Biochemist: The target is a bacterial helix-turn-helix transcriptional regulator, and the site is a mostly helical surface mixing hydrophobic and charged residues.

The target sequence: MPKEEILYDLAELFKVFGDSTRIKILWALDASEMCVCDIAALLNMSQSAISHQLRVLKQAKLVKNRKEGKVVYYSLDDDHVRQIFDQGLAHIYEGW

The starting 92-residue minibinder: HSRAERMRVLEESRAYLTLLRELLDIDLKIFGYGQKRLRELVAEADELIRRVDEALAIESAKEQERAIEEILKDMKAHAEAFMEGTAEAKNQ

Structural biologist: All the structures and outcomes here are computed predictions about the interface, not measurements.

Biochemist: Binder Lys90, in helix 3, forms a salt bridge with target Asp30 but lies near target Arg82. Is the effect of p.Lys90Tyr on affinity positive, negative, or null?

Structural biologist: Negative, as predicted. Tyrosine rests against target Asp30 and Ala31, but losing the charge pair probably outweighs any relief from repulsion.

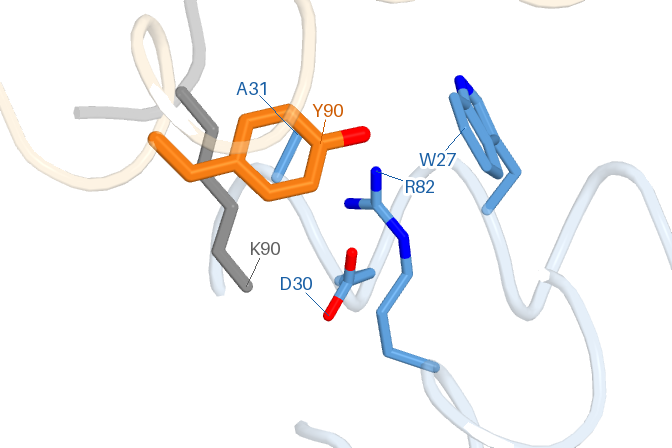
The p.Lys90Tyr site, with the old side chain gray, the new one orange, and target Trp27, Asp30, Ala31 and Arg82 blue. These views use one predicted model apiece and draw its polar contacts as dashes; a bond that most other predictions lack is treated as absent in the text.

Biochemist: In helix 1, binder Glu22 pairs with target Lys24. Would p.Glu22Arg bind less well than the incumbent, our best design so far?

Structural biologist: Yes, less well, by prediction. Arginine hydrogen-bonds to the backbone of target Phe17 and the binder shifts. Reversing the charge beside a lysine is the likely cost.

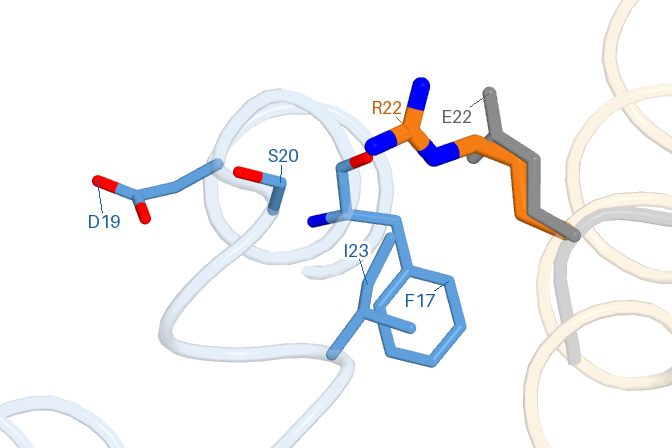
The p.Glu22Arg site near target Phe17 and Asp19, with the old binder overlaid on the new pose.

Biochemist: Binder Asp27 hydrogen-bonds to target Trp27, while Ile30 touches target Ala28, Ala31 and Leu42. Does p.Asp27Ser+p.Ile30Phe strengthen, weaken or preserve binding?

Structural biologist: Strengthens, by this estimate, and it becomes the incumbent. Serine keeps the hydrogen bond, and phenylalanine covers target Ala31, Ser32 and Met34. The binder repositions, bringing its His1 and Arg6 against target Trp96. Broader packing may help, but neither mutation can be credited alone.

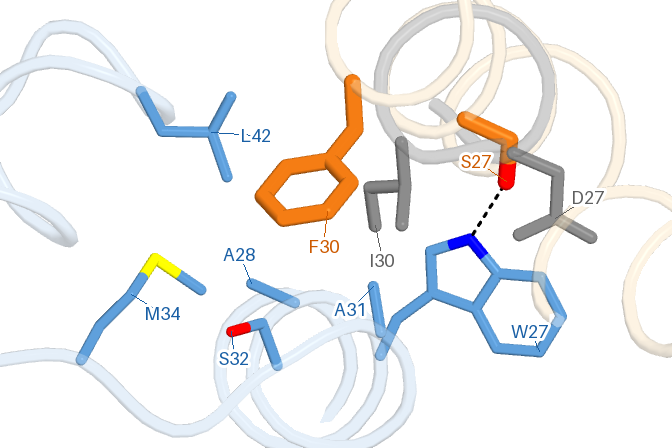
The p.Asp27Ser+p.Ile30Phe sites with target Trp27, Ala31, Ser32 and Met34.

Biochemist: Binder Lys29 grazes target Leu42, and Ile68, in helix 3, meets target Trp96. Characterise the effect of p.Lys29Met+p.Ile68Tyr.

Structural biologist: Very unfavourable: predicted binding suffers greatly. Methionine lies against target Leu42, but tyrosine finds no lasting contact and the binder moves. Disrupted packing around target Trp96 may contribute.

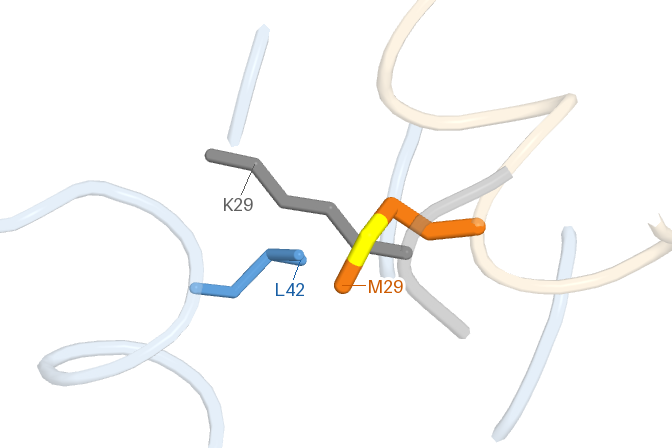
The p.Lys29Met site with target Leu42.

Biochemist: Binder Met83, in helix 3, touches target Arg82 and Phe85. Tell me whether p.Met83Phe affects binding.

Structural biologist: It seems to: predicted binding improves, so Phe83 is carried forward. It keeps both contacts and adds target Trp27, suggesting that a rigid ring fills this aromatic neighbourhood better.

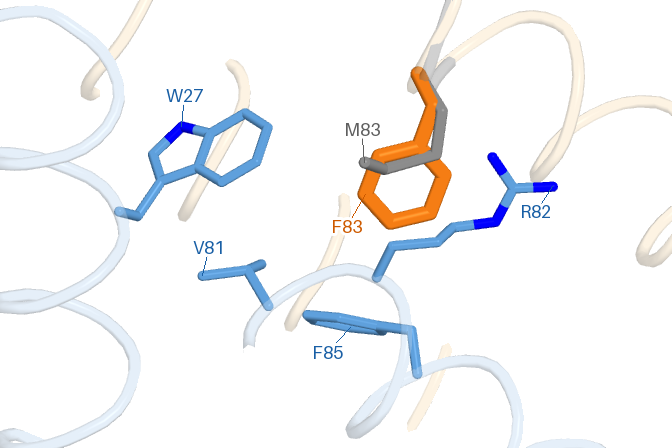
The p.Met83Phe site with target Trp27, Arg82 and Phe85.

Biochemist: Binder Lys29 now hydrogen-bonds to the backbone of target Ala41 and Leu42, and Ile68 still meets target Trp96. Is p.Lys29Arg+p.Ile68Arg something I'd regret ordering?

Structural biologist: Probably; modelled binding gets much worse. Arg29 retains only the bond to target Leu42, Arg68 has no stable partner, and the binder shifts. Losing isoleucine's hydrophobic contact is again plausible, though position 29 changes too.

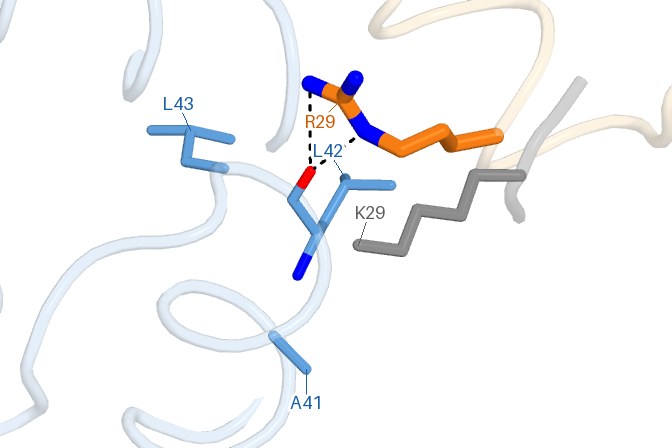
The p.Lys29Arg site with target Ala41 and Leu42.

Biochemist: Binder Leu72 contacts target Tyr93 and Trp96, and Phe83 contacts target Trp27, Arg82 and Phe85. Is p.Leu72Pro+p.Phe83Met positive, negative, or null for affinity?

Structural biologist: Strongly negative, in the prediction. Proline keeps only target Trp96, while methionine moves to target Asp86 and Tyr93. Proline probably distorts helix 3, compounding the loss of the ring.

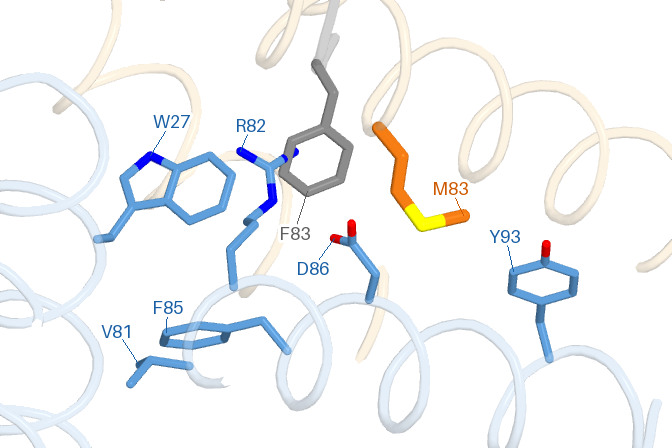
The p.Phe83Met site with target Trp27, Arg82, Asp86 and Tyr93.

Biochemist: Binder Ile26 sits among target Lys24, Trp27, Leu42 and Leu43. Would the p.Ile26Asn variant bind less well?

Structural biologist: No, about as well, by prediction, and the incumbent stays. Asparagine touches target Leu42 and hydrogen-bonds to its backbone, perhaps offsetting the lost packing.

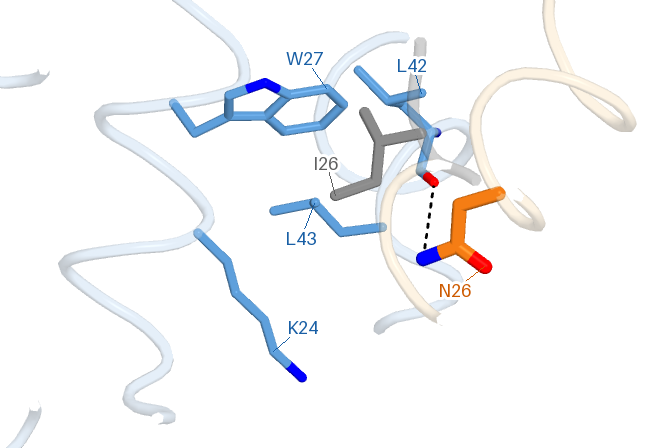
The p.Ile26Asn site with target Lys24, Trp27, Leu42 and Leu43.

Biochemist: Binder Leu72 also makes a backbone hydrogen bond with target Tyr93. What is your best estimate for p.Leu72His?

Structural biologist: It weakens binding greatly, by this estimate. Histidine keeps target Trp96 but loses Tyr93, and the binder moves. Like proline, it apparently cannot span those two rings as leucine does.

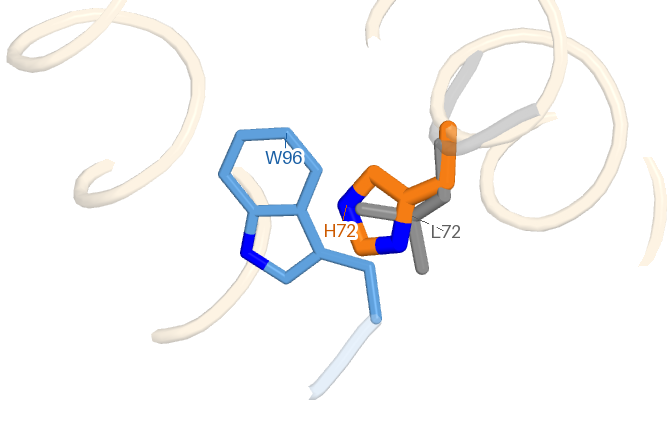
The p.Leu72His site near target Trp96, with the old binder overlaid on the new pose.

Biochemist: Binder Lys76 brushes target Leu89 and Tyr93, and Phe82 leans on target Trp27. Characterise p.Lys76Ser+p.Phe82Tyr.

Structural biologist: Unfavourable: computed binding suffers. Serine hydrogen-bonds to target Tyr93 and tyrosine keeps target Trp27, so these local contacts don't explain the decline.

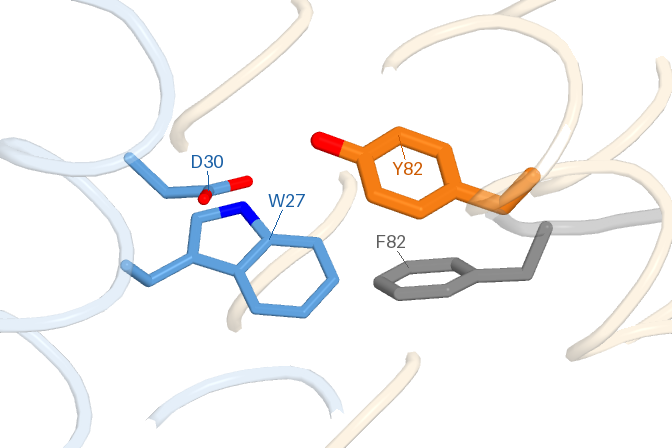
The p.Phe82Tyr site with target Trp27 and Asp30.

Biochemist: Binder Glu5, early in helix 1, touches target Trp96. Does p.Glu5Arg affect binding?

Structural biologist: It doesn't appear to in the model, so Glu5 stays. Arginine touches target Gly95 instead, and charge seems unimportant here.

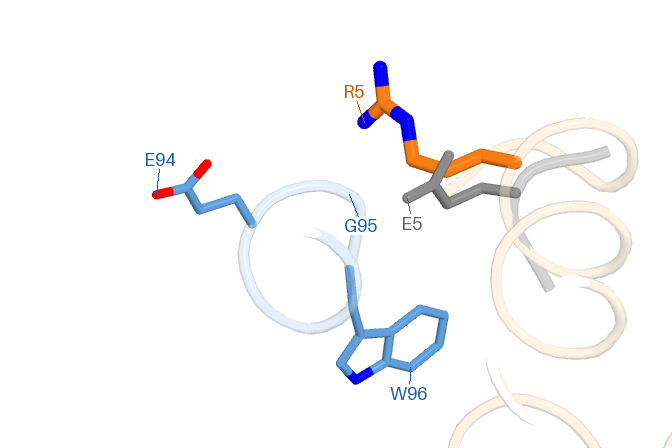
The p.Glu5Arg site with target Gly95 and Trp96.

Biochemist: Binder Lys90 now hydrogen-bonds to the backbone of target Asp30. Would I regret ordering p.Lys90Gly?

Structural biologist: Probably; predicted binding falls sharply. Glycine makes no persistent contact. As with tyrosine, a polar link to target Asp30 disappears, and glycine may also loosen the helix.

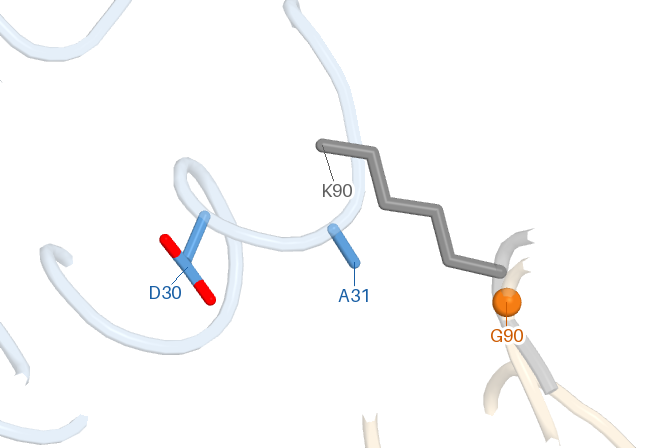
The p.Lys90Gly site with target Asp30 and Ala31.

Biochemist: Binder Met75 touches target Ile92, while Phe83 adjoins target Trp27, Arg82 and Phe85. Is p.Met75Arg+p.Phe83Tyr positive, negative, or null?

Structural biologist: Strongly negative for predicted affinity. Arginine only skims target Ile92 and Tyr93. Tyrosine makes a backbone hydrogen bond with target Arg82 and touches Asp86, leaving both aromatic partners. Added polarity at either position could be responsible.

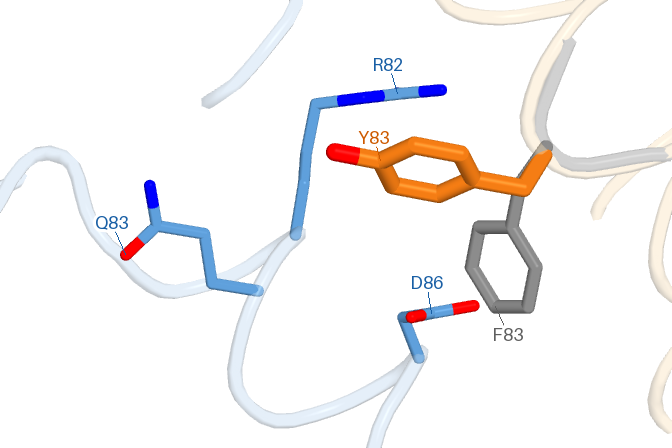
The p.Phe83Tyr site near target Arg82 and Asp86, with the old binder overlaid on the new pose.

Biochemist: Would p.Phe83Leu, keeping a hydrophobic residue beside target Trp27, Arg82 and Phe85, bind less well than the incumbent?

Structural biologist: Yes, less well, as modelled. Leucine retains only target Arg82. Hydrophobicity alone seems insufficient without phenylalanine's reach and flat face.

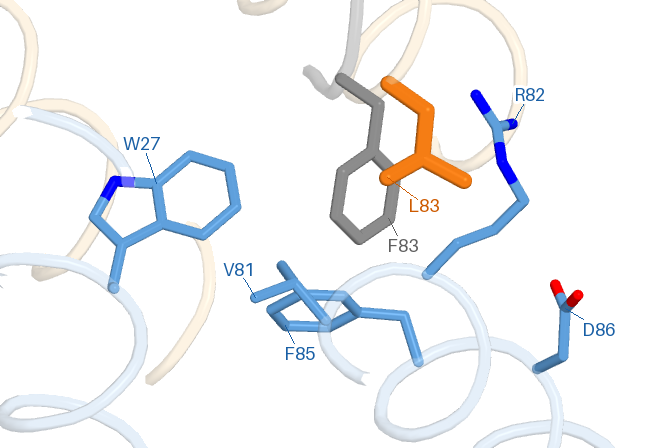
The p.Phe83Leu site with target Trp27, Arg82 and Phe85.

Biochemist: Binder Leu23 contacts target Ile23, Lys24, Trp27 and Phe85. Does p.Leu23Val strengthen, weaken or preserve binding?

Structural biologist: Preserves it, by this estimate, and Leu23 stays. The smaller valine still reaches target Trp27 and Phe85, presumably the contacts that matter most.

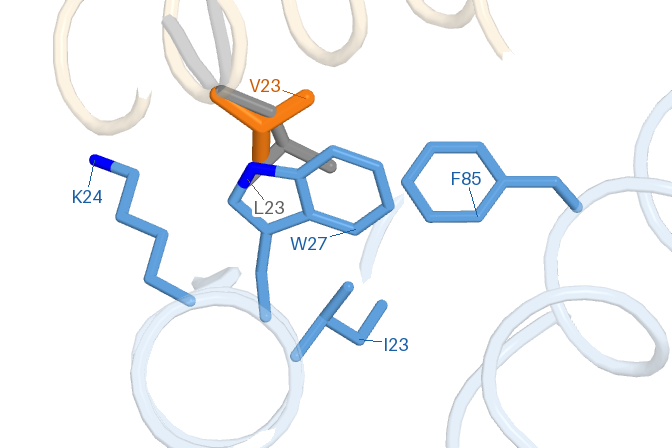
The p.Leu23Val site with target Ile23, Lys24, Trp27 and Phe85.

Biochemist: Binder Ala79, in helix 3, has no consistent target contact. Characterise p.Ala79Leu.

Structural biologist: Favourable: predicted binding improves, making this variant the incumbent. Leucine reaches target Phe85, probably filling space that alanine leaves empty while still suiting a helix.

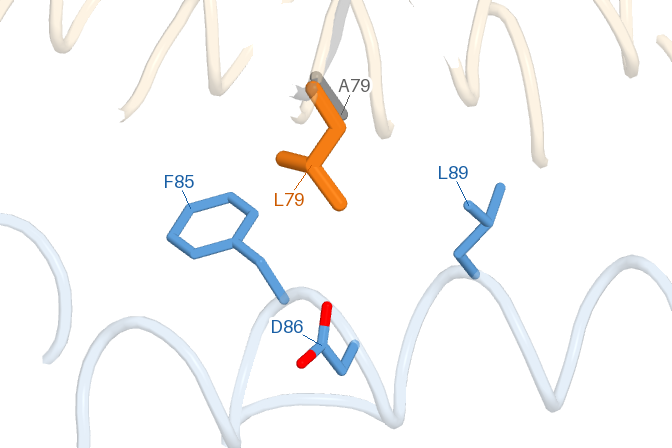
The p.Ala79Leu site with target Phe85, Asp86 and Leu89.

Biochemist: Binder Leu19 nestles against target Phe14, Ser20, Ile23 and Phe85. Tell me whether p.Leu19Phe affects binding.

Structural biologist: It isn't predicted to, so Leu19 remains. The ring gains target Phe17 and Lys24 but loses Phe14, apparently an even trade.

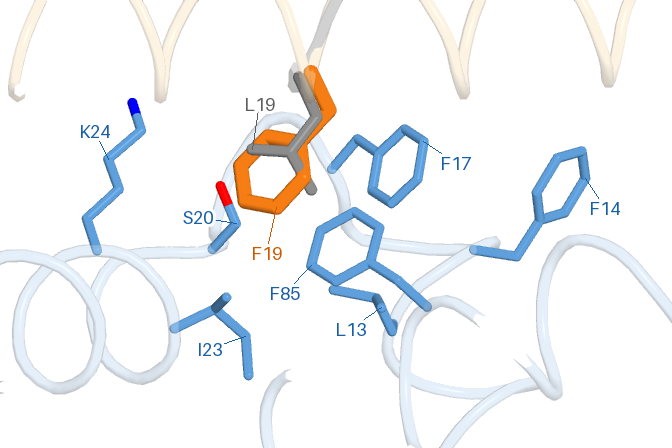
The p.Leu19Phe site with target Phe14, Phe17, Lys24 and Phe85.

Biochemist: Binder Tyr16 touches target Phe14, Phe85, Gly88, Leu89 and Ile92, and hydrogen-bonds to the Phe85 backbone. Is p.Tyr16Val something I'd regret?

Structural biologist: Not really; expected binding is about unchanged, though Tyr16 stays. Valine keeps just target Phe14 and Phe85. The contacts don't explain why losing so much costs so little.

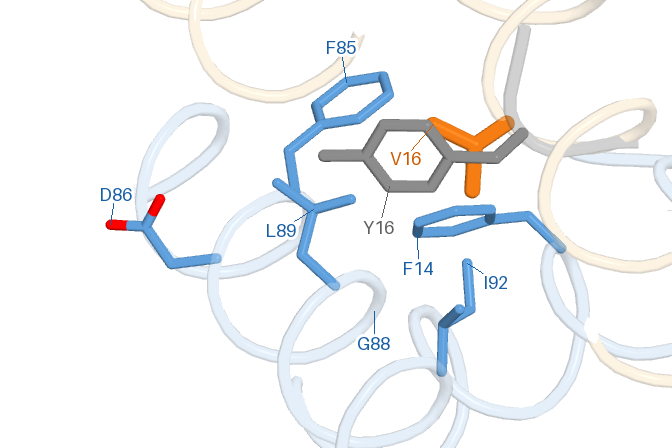
The p.Tyr16Val site with target Phe14, Phe85, Leu89 and Ile92.

Biochemist: Binder Leu20 and Leu79 both rest on target Phe85. Is p.Leu20Gly+p.Leu79Pro positive, negative, or null?

Structural biologist: Strongly negative, by prediction. Glycine hardly reaches target Phe85, and proline meets target Leu89 instead. Both remove packing and may destabilise their helices, so the blame cannot be divided.

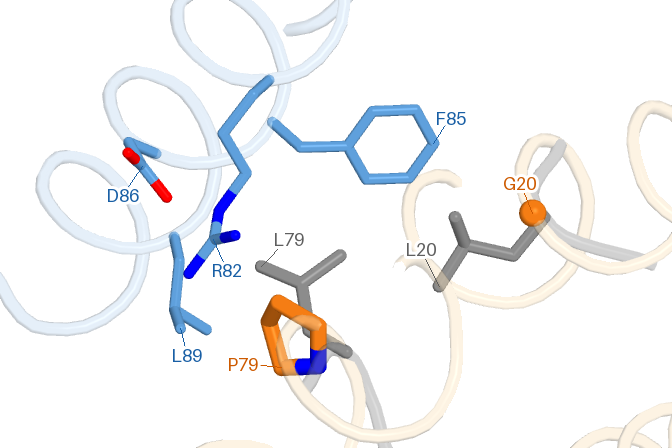
The p.Leu20Gly+p.Leu79Pro sites with target Phe85 and Leu89.

Biochemist: Which design is best overall?

Structural biologist: The one carrying p.Asp27Ser+p.Ile30Phe+p.Ala79Leu+p.Met83Phe. It is predicted to bind far better than the start, with a confidently modelled interface.

Its sequence: HSRAERMRVLEESRAYLTLLRELLDISLKFFGYGQKRLRELVAEADELIRRVDEALAIESAKEQERAIEEILKDMKAHLEAFFEGTAEAKNQ

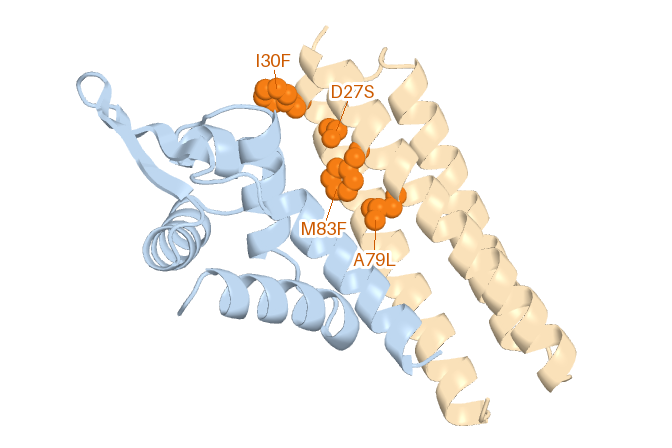
The final complex, with the target pale blue, the binder pale orange, and side chains differing from the start as orange spheres.

Biochemist: So what does this target want from a binder?

Structural biologist: The predictions favour hydrophobic cover for its aromatic residues. Around target Trp27 and Phe85, that means phenylalanine at binder position 83, over methionine or leucine, and leucine at 79. Near target Tyr93 and Trp96, they favour binder Leu72 and probably Ile68. Binder Ser27 and Phe30 are favoured as a pair, with Glu22 facing target Lys24 and Lys90 reaching target Asp30.

Binder positions 5, 16, 19, 23 and 26 each tolerate the one substitution tried. The predictions argue against reversing the charge at 22 or replacing Lys90 and, less certainly because those mutations come in pairs, against putting proline, glycine or charged residues where the helices make hydrophobic contacts.